# Nanobody designs against ribosomal silencing factor RsfS

The target was ribosomal silencing factor RsfS, from the Terrabacteria group.

Target sequence: MTERLGQVLKALQNCLLTDIRIYDFRGFSPFFDFQILASAQNERQVHAAISHLQEGLVDEKIDHIEGLESSRWLLFDLGDILLHVLHKEEREYYQFEKLFIGREEIQVGDGTL

Starting nanobody, numbered sequentially along the chain: QVQLVETGGGLVQPGGSLRLSCAASGFTFSRYGMGWARQVPGKGLEWVSYISTGGSTYYQDSVKGRFTISRDNAKSTVYLQMNSLKPEDTAVYYCATGFSMGSGRPYFLSWGQGTQVTVSS

This is the structural model for those sequences.
Amino acid sequence: MTERLGQVLKALQNCLLTDIRIYDFRGFSPFFDFQILASAQNERQVHAAISHLQEGLVDEKIDHIEGLESSRWLLFDLGDILLHVLHKEEREYYQFEKLFIGREEIQVGDGTL
Amino acid sequence: QVQLVETGGGLVQPGGSLRLSCAASGFTFSRYGMGWARQVPGKGLEWVSYISTGGSTYYQDSVKGRFTISRDNAKSTVYLQMNSLKPEDTAVYYCATGFSMGSGRPYFLSWGQGTQVTVSS
Repeated sequence: MTERLGQVLKALQNCLLTDIRIYDFRGFSPFFDFQILASAQNERQVHAAISHLQEGLVDEKIDHIEGLESSRWLLFDLGDILLHVLHKEEREYYQFEKLFIGREEIQVGDGTL
Repeated sequence: QVQLVETGGGLVQPGGSLRLSCAASGFTFSRYGMGWARQVPGKGLEWVSYISTGGSTYYQDSVKGRFTISRDNAKSTVYLQMNSLKPEDTAVYYCATGFSMGSGRPYFLSWGQGTQVTVSS
């Protein structure tokens, strides 16, 4: 796990987001190295992720966020990491995990890098 | 298992036309936006076209008026009609699924293996 990926994960855990999944796209994606999925219980928690990520990534300004008008799905384009914070209902509807079958899932806290 | 399989690539002369097709399986096709990206030799990967779940279409400036994206949800298929082809359109073209999140630019989440398009005399 890269230092940056670990910082993002720590920030997400501090947000009380659940069902956090990390998928390794290195060697398969020309756009990004990792995708992260995280679930929120309500719309307030979805938006709270903005401040928690900004606080956890102190050396970085987060200024490329899509879906601000939605309240139920935020997409954080961190460059090498594409982070999805979804209301639990949207998480179930889209089932992005099915799109990522065949990618390696990085276990939280195993330090794989 | 999600699969995106591109067909219809090949060699064509400048000014010619090709139609790319992408057969999708393993996911609920109608819930996702679809699009095309290309890997041009000597350049990074760039998006080409996107069609939303509702049928709204988007194109990068260099292909507007020449390329047309469409989808058939009943067949789980997306198409790219490419007309008035130029040598600079030479690339590997990838079918992709993803979304435009309000900026018009798509974010592609998964893609196929690609099909070669070569525009040469």

All structures and binding effects described here were computed, and none was measured.

## CDR3 against the target's strands

Design 1 combined p.Ser100Gly, p.Met101Leu, p.Gly104Pro and p.Phe108Ile, and was predicted to bind far worse than its parent, the starting nanobody. Binder Met101 had rested against target Glu66, Trp73 and Leu75, but the edited nanobody could not be placed reliably. Exchanging glycines and introducing proline may have disturbed CDR3, though no single edit could be blamed.

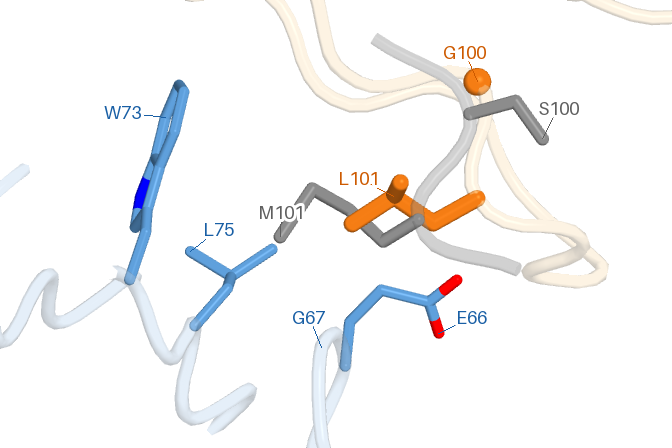
The p.Met101Leu and p.Ser100Gly edits near target Glu66, Trp73 and Leu75, with old side chains gray, new ones orange and target residues blue. Dashes in these pictures mark polar contacts in a single prediction; the text follows the consensus of the predictions, so the two can differ.

Design 2 made p.Tyr107Arg, and predicted binding was essentially unchanged. Tyrosine had hydrogen-bonded to target Asp77 while touching Glu66, Leu75 and Leu82. Arginine lost Leu82 but formed salt bridges with both acids, apparently an even trade. The parent was kept.

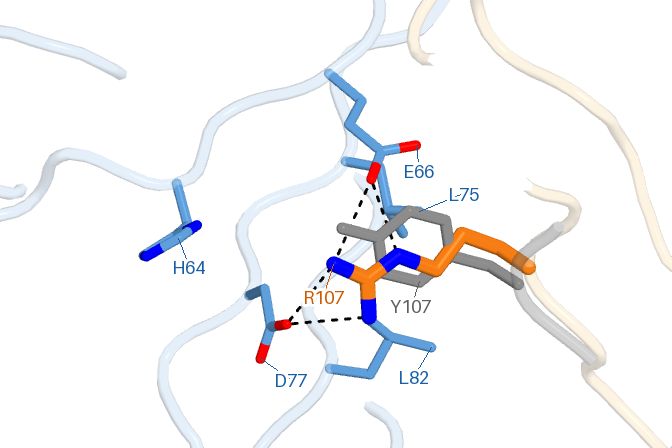
The p.Tyr107Arg edit with target Glu66, Leu75, Asp77 and Leu82.

## CDR1 and CDR3 around target Trp73

Design 3, carrying p.Gly26Asp, p.Tyr32Trp, p.Met101Val and p.Pro106Ile, was predicted to bind better. Binder Trp32 gave up tyrosine's hydrogen bond to the target Tyr94 backbone, but its larger ring spanned target Trp73, Tyr94, Phe96 and Leu99. Binder Val101 exchanged target Trp73 and Leu75 for Leu68, Asp26 grazed target Lys98, and Ile106 made no lasting contact. All four edits passed together into the new parent.

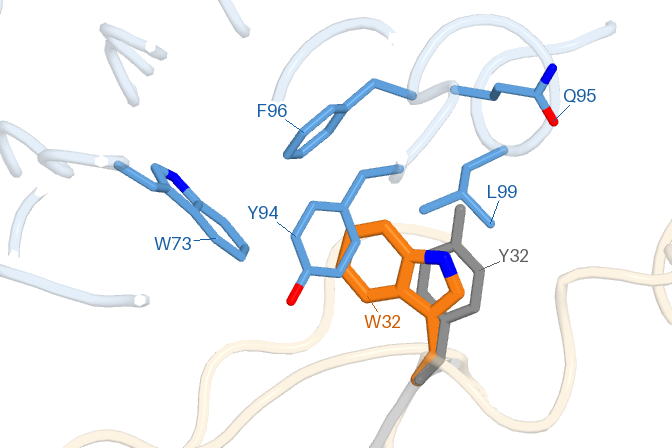
The p.Tyr32Trp edit with target Trp73, Tyr94, Phe96 and Leu99.

In design 4, p.Trp32Phe, p.Phe99Ser, p.Val101Leu and p.Ile106Pro were together predicted to be tolerated, without displacing the parent. Binder Phe32 no longer reached target Trp73, while Ser99 kept Trp73 but lost Leu68 and Leu75. Binder Leu101 picked up target Trp73 and Gly67 in place of Leu68, so gains and losses may have cancelled.

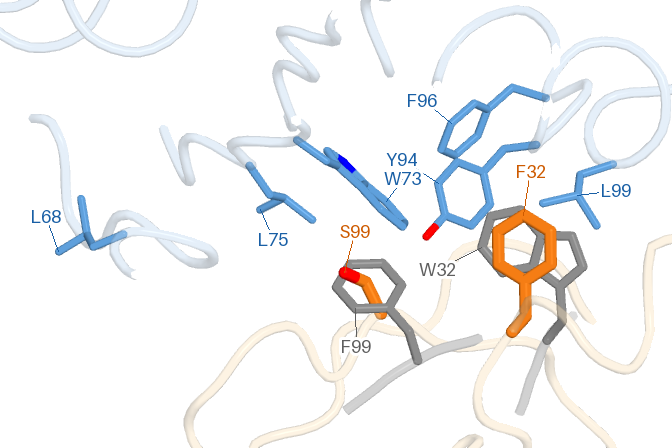
The p.Trp32Phe and p.Phe99Ser edits with target Leu68, Trp73, Leu75 and Phe96.

Design 5 made only p.Phe99Val, which improved predicted binding. Valine retained target Leu68 and Trp73 and let go of Leu75, while binder Leu109 gained contact with target His84. A compact side chain may have let the neighbouring residues settle more closely. This design became the parent.

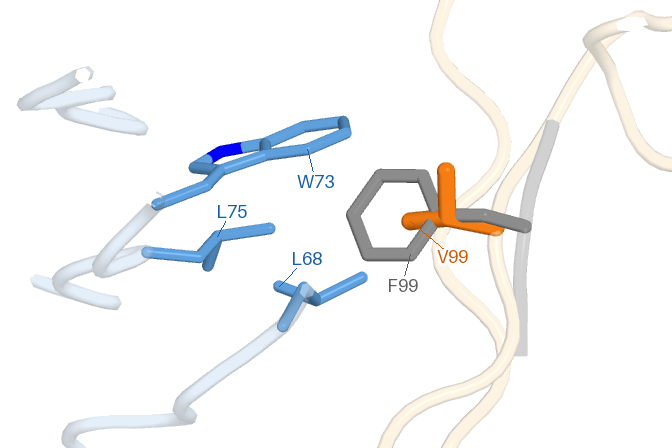
The p.Phe99Val edit with target Leu68, Trp73 and Leu75.

## Target Asp77, Phe31 and the loops that meet them

Design 6 paired p.Arg31Lys with p.Tyr107Asp and was predicted to bind far worse. Lysine preserved arginine's contacts with target Tyr93. Binder Asp107, however, touched only target Leu75, losing Leu82 and the hydrogen bond to Asp77. A short, negative side chain in an acidic neighbourhood was the likelier cause, and a new salt bridge from binder Arg105 to target Asp77 did not compensate.

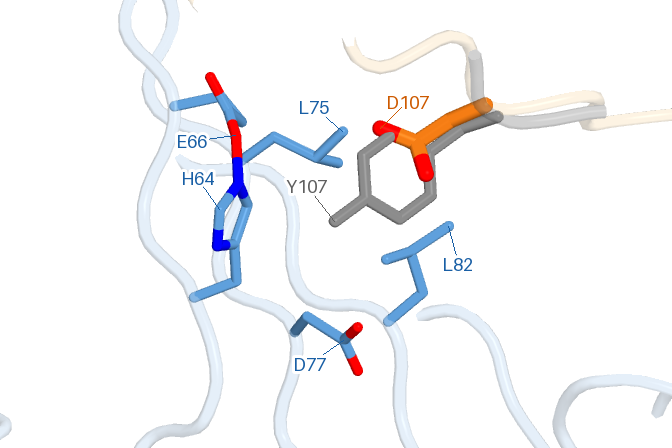
The p.Tyr107Asp edit with target Glu66, Leu75, Asp77 and Leu82.

Design 7 introduced p.Asp26Phe, p.Thr28Gly, p.Ser103Asn and p.Phe108Ile, and predicted binding was reduced. Binder Phe26 reached target Leu99 as binder Phe27 lost it, Gly28 lost a faint contact with target Gln95, and Ile108 met target Phe31. Asn103 dropped serine's hydrogen bond to target Glu66, although the binder Gly102 backbone supplied another. No single cause stood out.

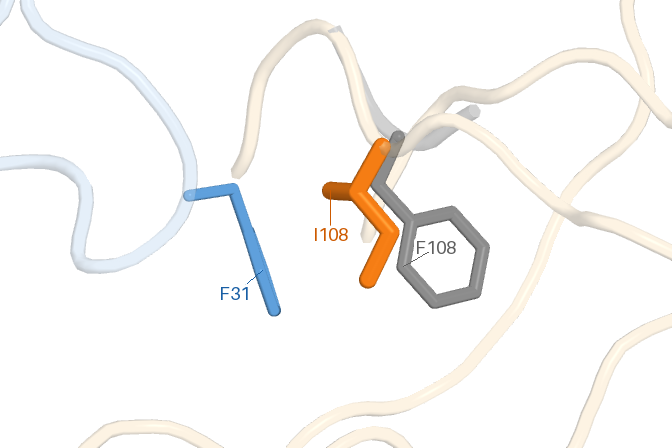
The p.Phe108Ile edit beside target Phe31.

The edits of design 8, p.Trp32Phe, p.Gly102Asp, p.Phe108Tyr and p.Leu109Tyr, were jointly predicted to be very damaging. Binder Tyr109 kept the backbone hydrogen bond to target Gln35 and added Phe96 and Leu99, while Tyr108 remained peripheral. Binder positions 32 and 99 both lost target Trp73, and Asp102 put a negative charge near target Glu66. Either change may have contributed.

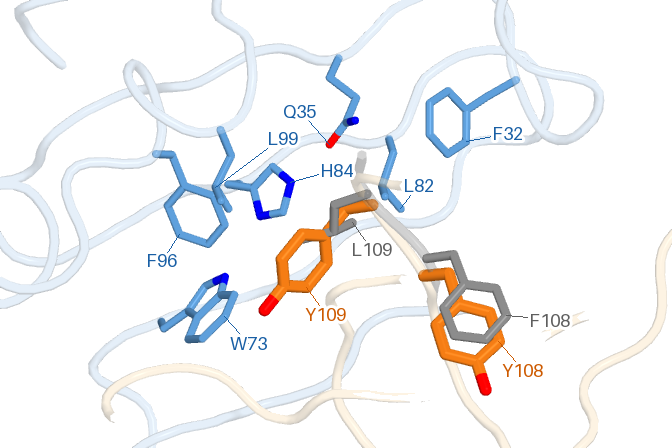
The p.Leu109Tyr and p.Phe108Tyr edits with target Phe32, Gln35, His84, Phe96 and Leu99.

Design 9, with p.Asp26Gly, p.Trp32Tyr, p.Val99Phe and p.Val101Ile, was predicted to bind much worse. Binder Tyr32 regained its hydrogen bond to the target Tyr94 backbone but lost Trp73, and neither Phe99 nor Ile101 touched target Leu68. Binder Ser110 also lost its hydrogen bond to the target Leu99 backbone. Undoing much of designs 3 and 5 plausibly explained the drop.

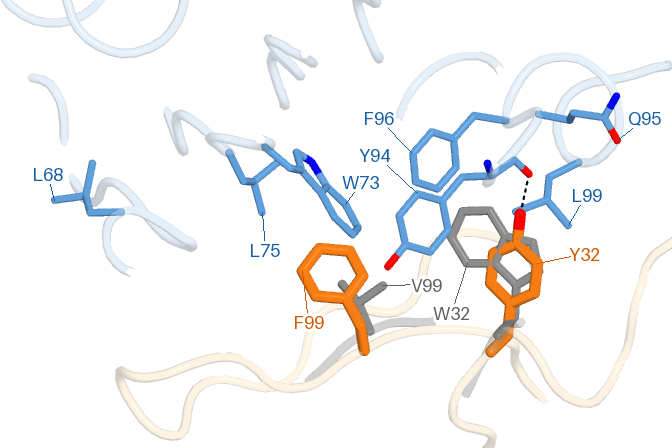
The p.Trp32Tyr and p.Val99Phe edits with target Leu68, Trp73, Leu75 and Tyr94.

With p.Asp26Gly and p.Phe108Ile, design 10 showed reduced predicted binding. Binder position 26 still brushed target Lys98, though glycine offered no opposite charge. As in design 7, Ile108 lay against target Phe31 while binder Val101 lost target Leu68. The branched isoleucine may have shifted CDR3, but it was never tested alone.

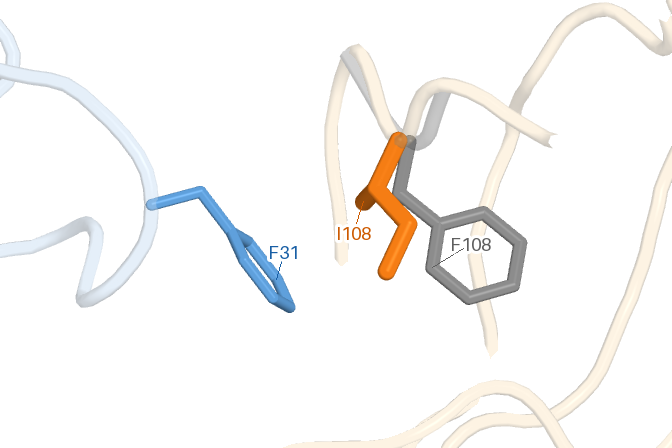
The p.Phe108Ile edit next to target Phe31.

## CDR2 and the target's aromatic patches

Design 11 made p.Ser56Thr and p.Tyr58Arg in CDR2 and was predicted to bind better. Neither position had a persistent target contact before or after, so the contacts did not explain the gain. Both edits were carried forward in the new parent.

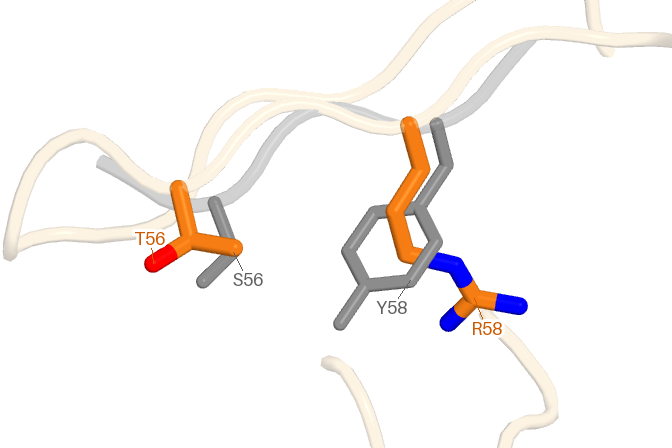
The p.Tyr58Arg and p.Ser56Thr edits, with no target residue close enough to be drawn.

Design 12 isolated p.Trp32Tyr, which was predicted to be damaging. Tyrosine kept target Tyr94, Phe96 and Leu99 and added the hydrogen bond to the Tyr94 backbone, but fell short of Trp73. Here, covering the whole hydrophobic cluster seemed worth more than a polar bond, which lent support to tryptophan's role in design 3.

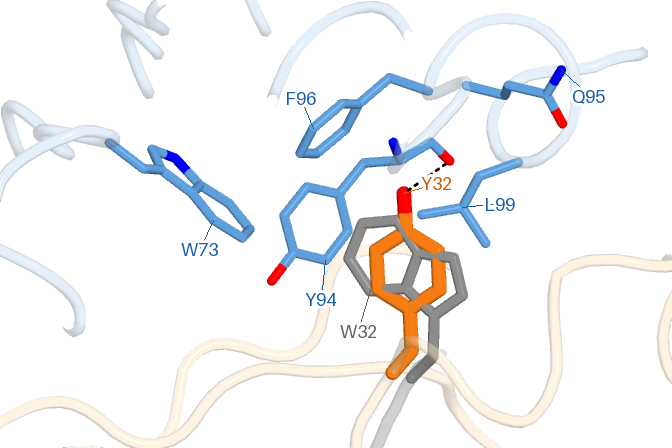
The p.Trp32Tyr edit with target Trp73, Tyr94, Phe96 and Leu99.

Design 13 combined p.Thr53Ser and p.Phe108Leu, leaving predicted binding about the same. Binder position 53 stayed clear of the target, and Leu108 only skimmed target Phe31 and Phe32. Binder Trp111 lost target Phe31 at no evident cost. The parent remained in place.

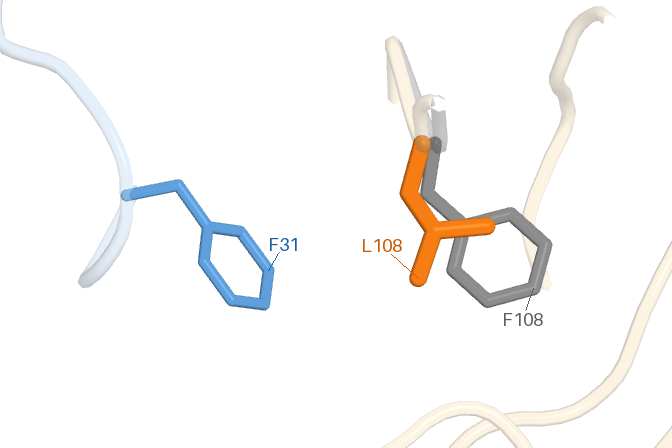
The p.Phe108Leu edit near target Phe31.

## The far end of CDR3

Design 14 carried p.Ser103Lys and p.Ser110Tyr, and predicted binding was sharply reduced. Binder Tyr110 spread across target Phe25, Phe28, Leu99, Phe100 and Arg103, but forfeited serine's hydrogen bond to the Leu99 backbone. Lys103 lost the hydrogen bond to target Glu66 and found no steady partner. The wider contact apparently could not replace what the serines provided, although their separate contributions remained unknown.

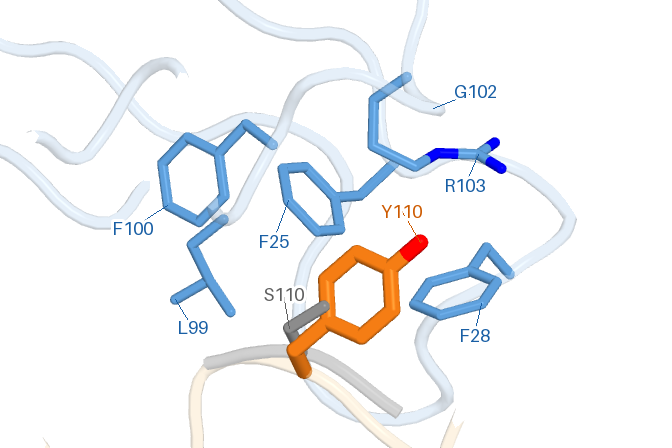
The p.Ser110Tyr edit with target Phe25, Phe28, Leu99, Phe100 and Arg103.

In design 15, p.Phe108Leu alone was predicted to be tolerated, and the parent was retained. Like phenylalanine, leucine made only glancing contact with target Phe32, and binder Trp111 again lost target Phe31. An aromatic ring seemed unnecessary at this edge position.

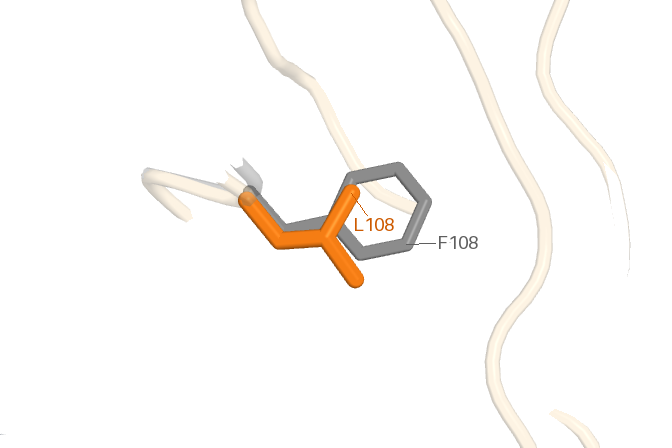
The p.Phe108Leu edit, with no target residue near enough to be drawn.

Design 16 made p.Tyr107Glu and was predicted to bind worse. Glutamate still reached target Leu75 and Leu82, but replaced the hydrogen bond to Asp77 with a nearby like charge. Repulsion was the probable cause, in keeping with design 6.

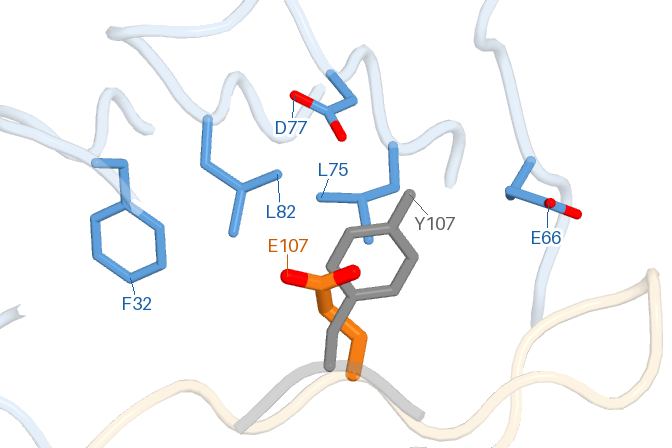
The p.Tyr107Glu edit with target Leu75, Asp77 and Leu82.

Design 17 made p.Tyr107Phe, and predicted binding was effectively unchanged. The ring stayed against target Leu75, Asp77 and Leu82 without the hydrogen bond, suggesting that the hydroxyl added little. The parent was kept.

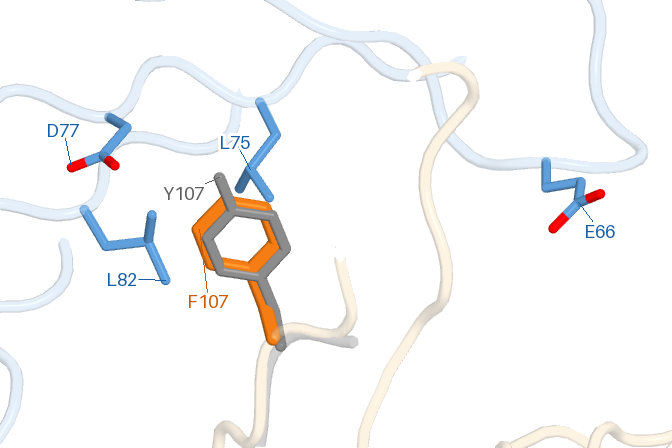
The p.Tyr107Phe edit with target Leu75, Asp77 and Leu82.

## The whole interface

Design 11 was the best overall, with a confidently modelled interface, and was predicted to bind far better than the starting nanobody. It carried p.Gly26Asp, p.Tyr32Trp, p.Ser56Thr, p.Tyr58Arg, p.Phe99Val, p.Met101Val and p.Pro106Ile.

Final sequence: QVQLVETGGGLVQPGGSLRLSCAASDFTFSRWGMGWARQVPGKGLEWVSYISTGGTTRYQDSVKGRFTISRDNAKSTVYLQMNSLKPEDTAVYYCATGVSVGSGRIYFLSWGQGTQVTVSS

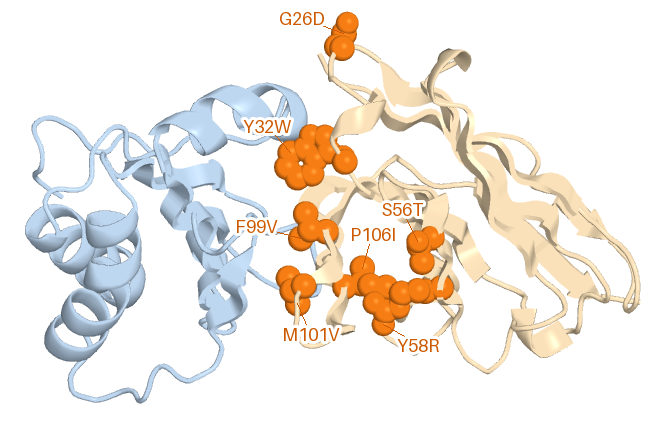
The final complex, with the target pale blue, the binder pale orange and side chains that differ from the start as orange spheres.

The predictions favored a large aromatic at binder position 32, with tryptophan spanning target Trp73, Tyr94, Phe96 and Leu99. Beside it, they favored compact valine over phenylalanine at binder position 99. Val101, against target Glu66 and Leu68, was part of the best design but was never isolated. At binder position 107, facing target Leu75, Asp77 and Leu82, tyrosine and phenylalanine both served, as did arginine in the starting background.

The best model also held hydrogen bonds from binder Arg31 to the target Tyr93 backbone, Ser103 to target Glu66, the Leu109 backbone to target Gln35, and Ser110 to the target Leu99 backbone. Binder Arg105 formed a salt bridge with target Asp77, and framework Leu45 covered target Pro30 and Phe31.

The predictions most clearly disfavored an acid at binder position 107 and tyrosine in place of Trp32. More tentatively, since these edits only appeared in combinations, they argued against Ile108, Asp102, tyrosine at 109 or 110, and replacing Ser103.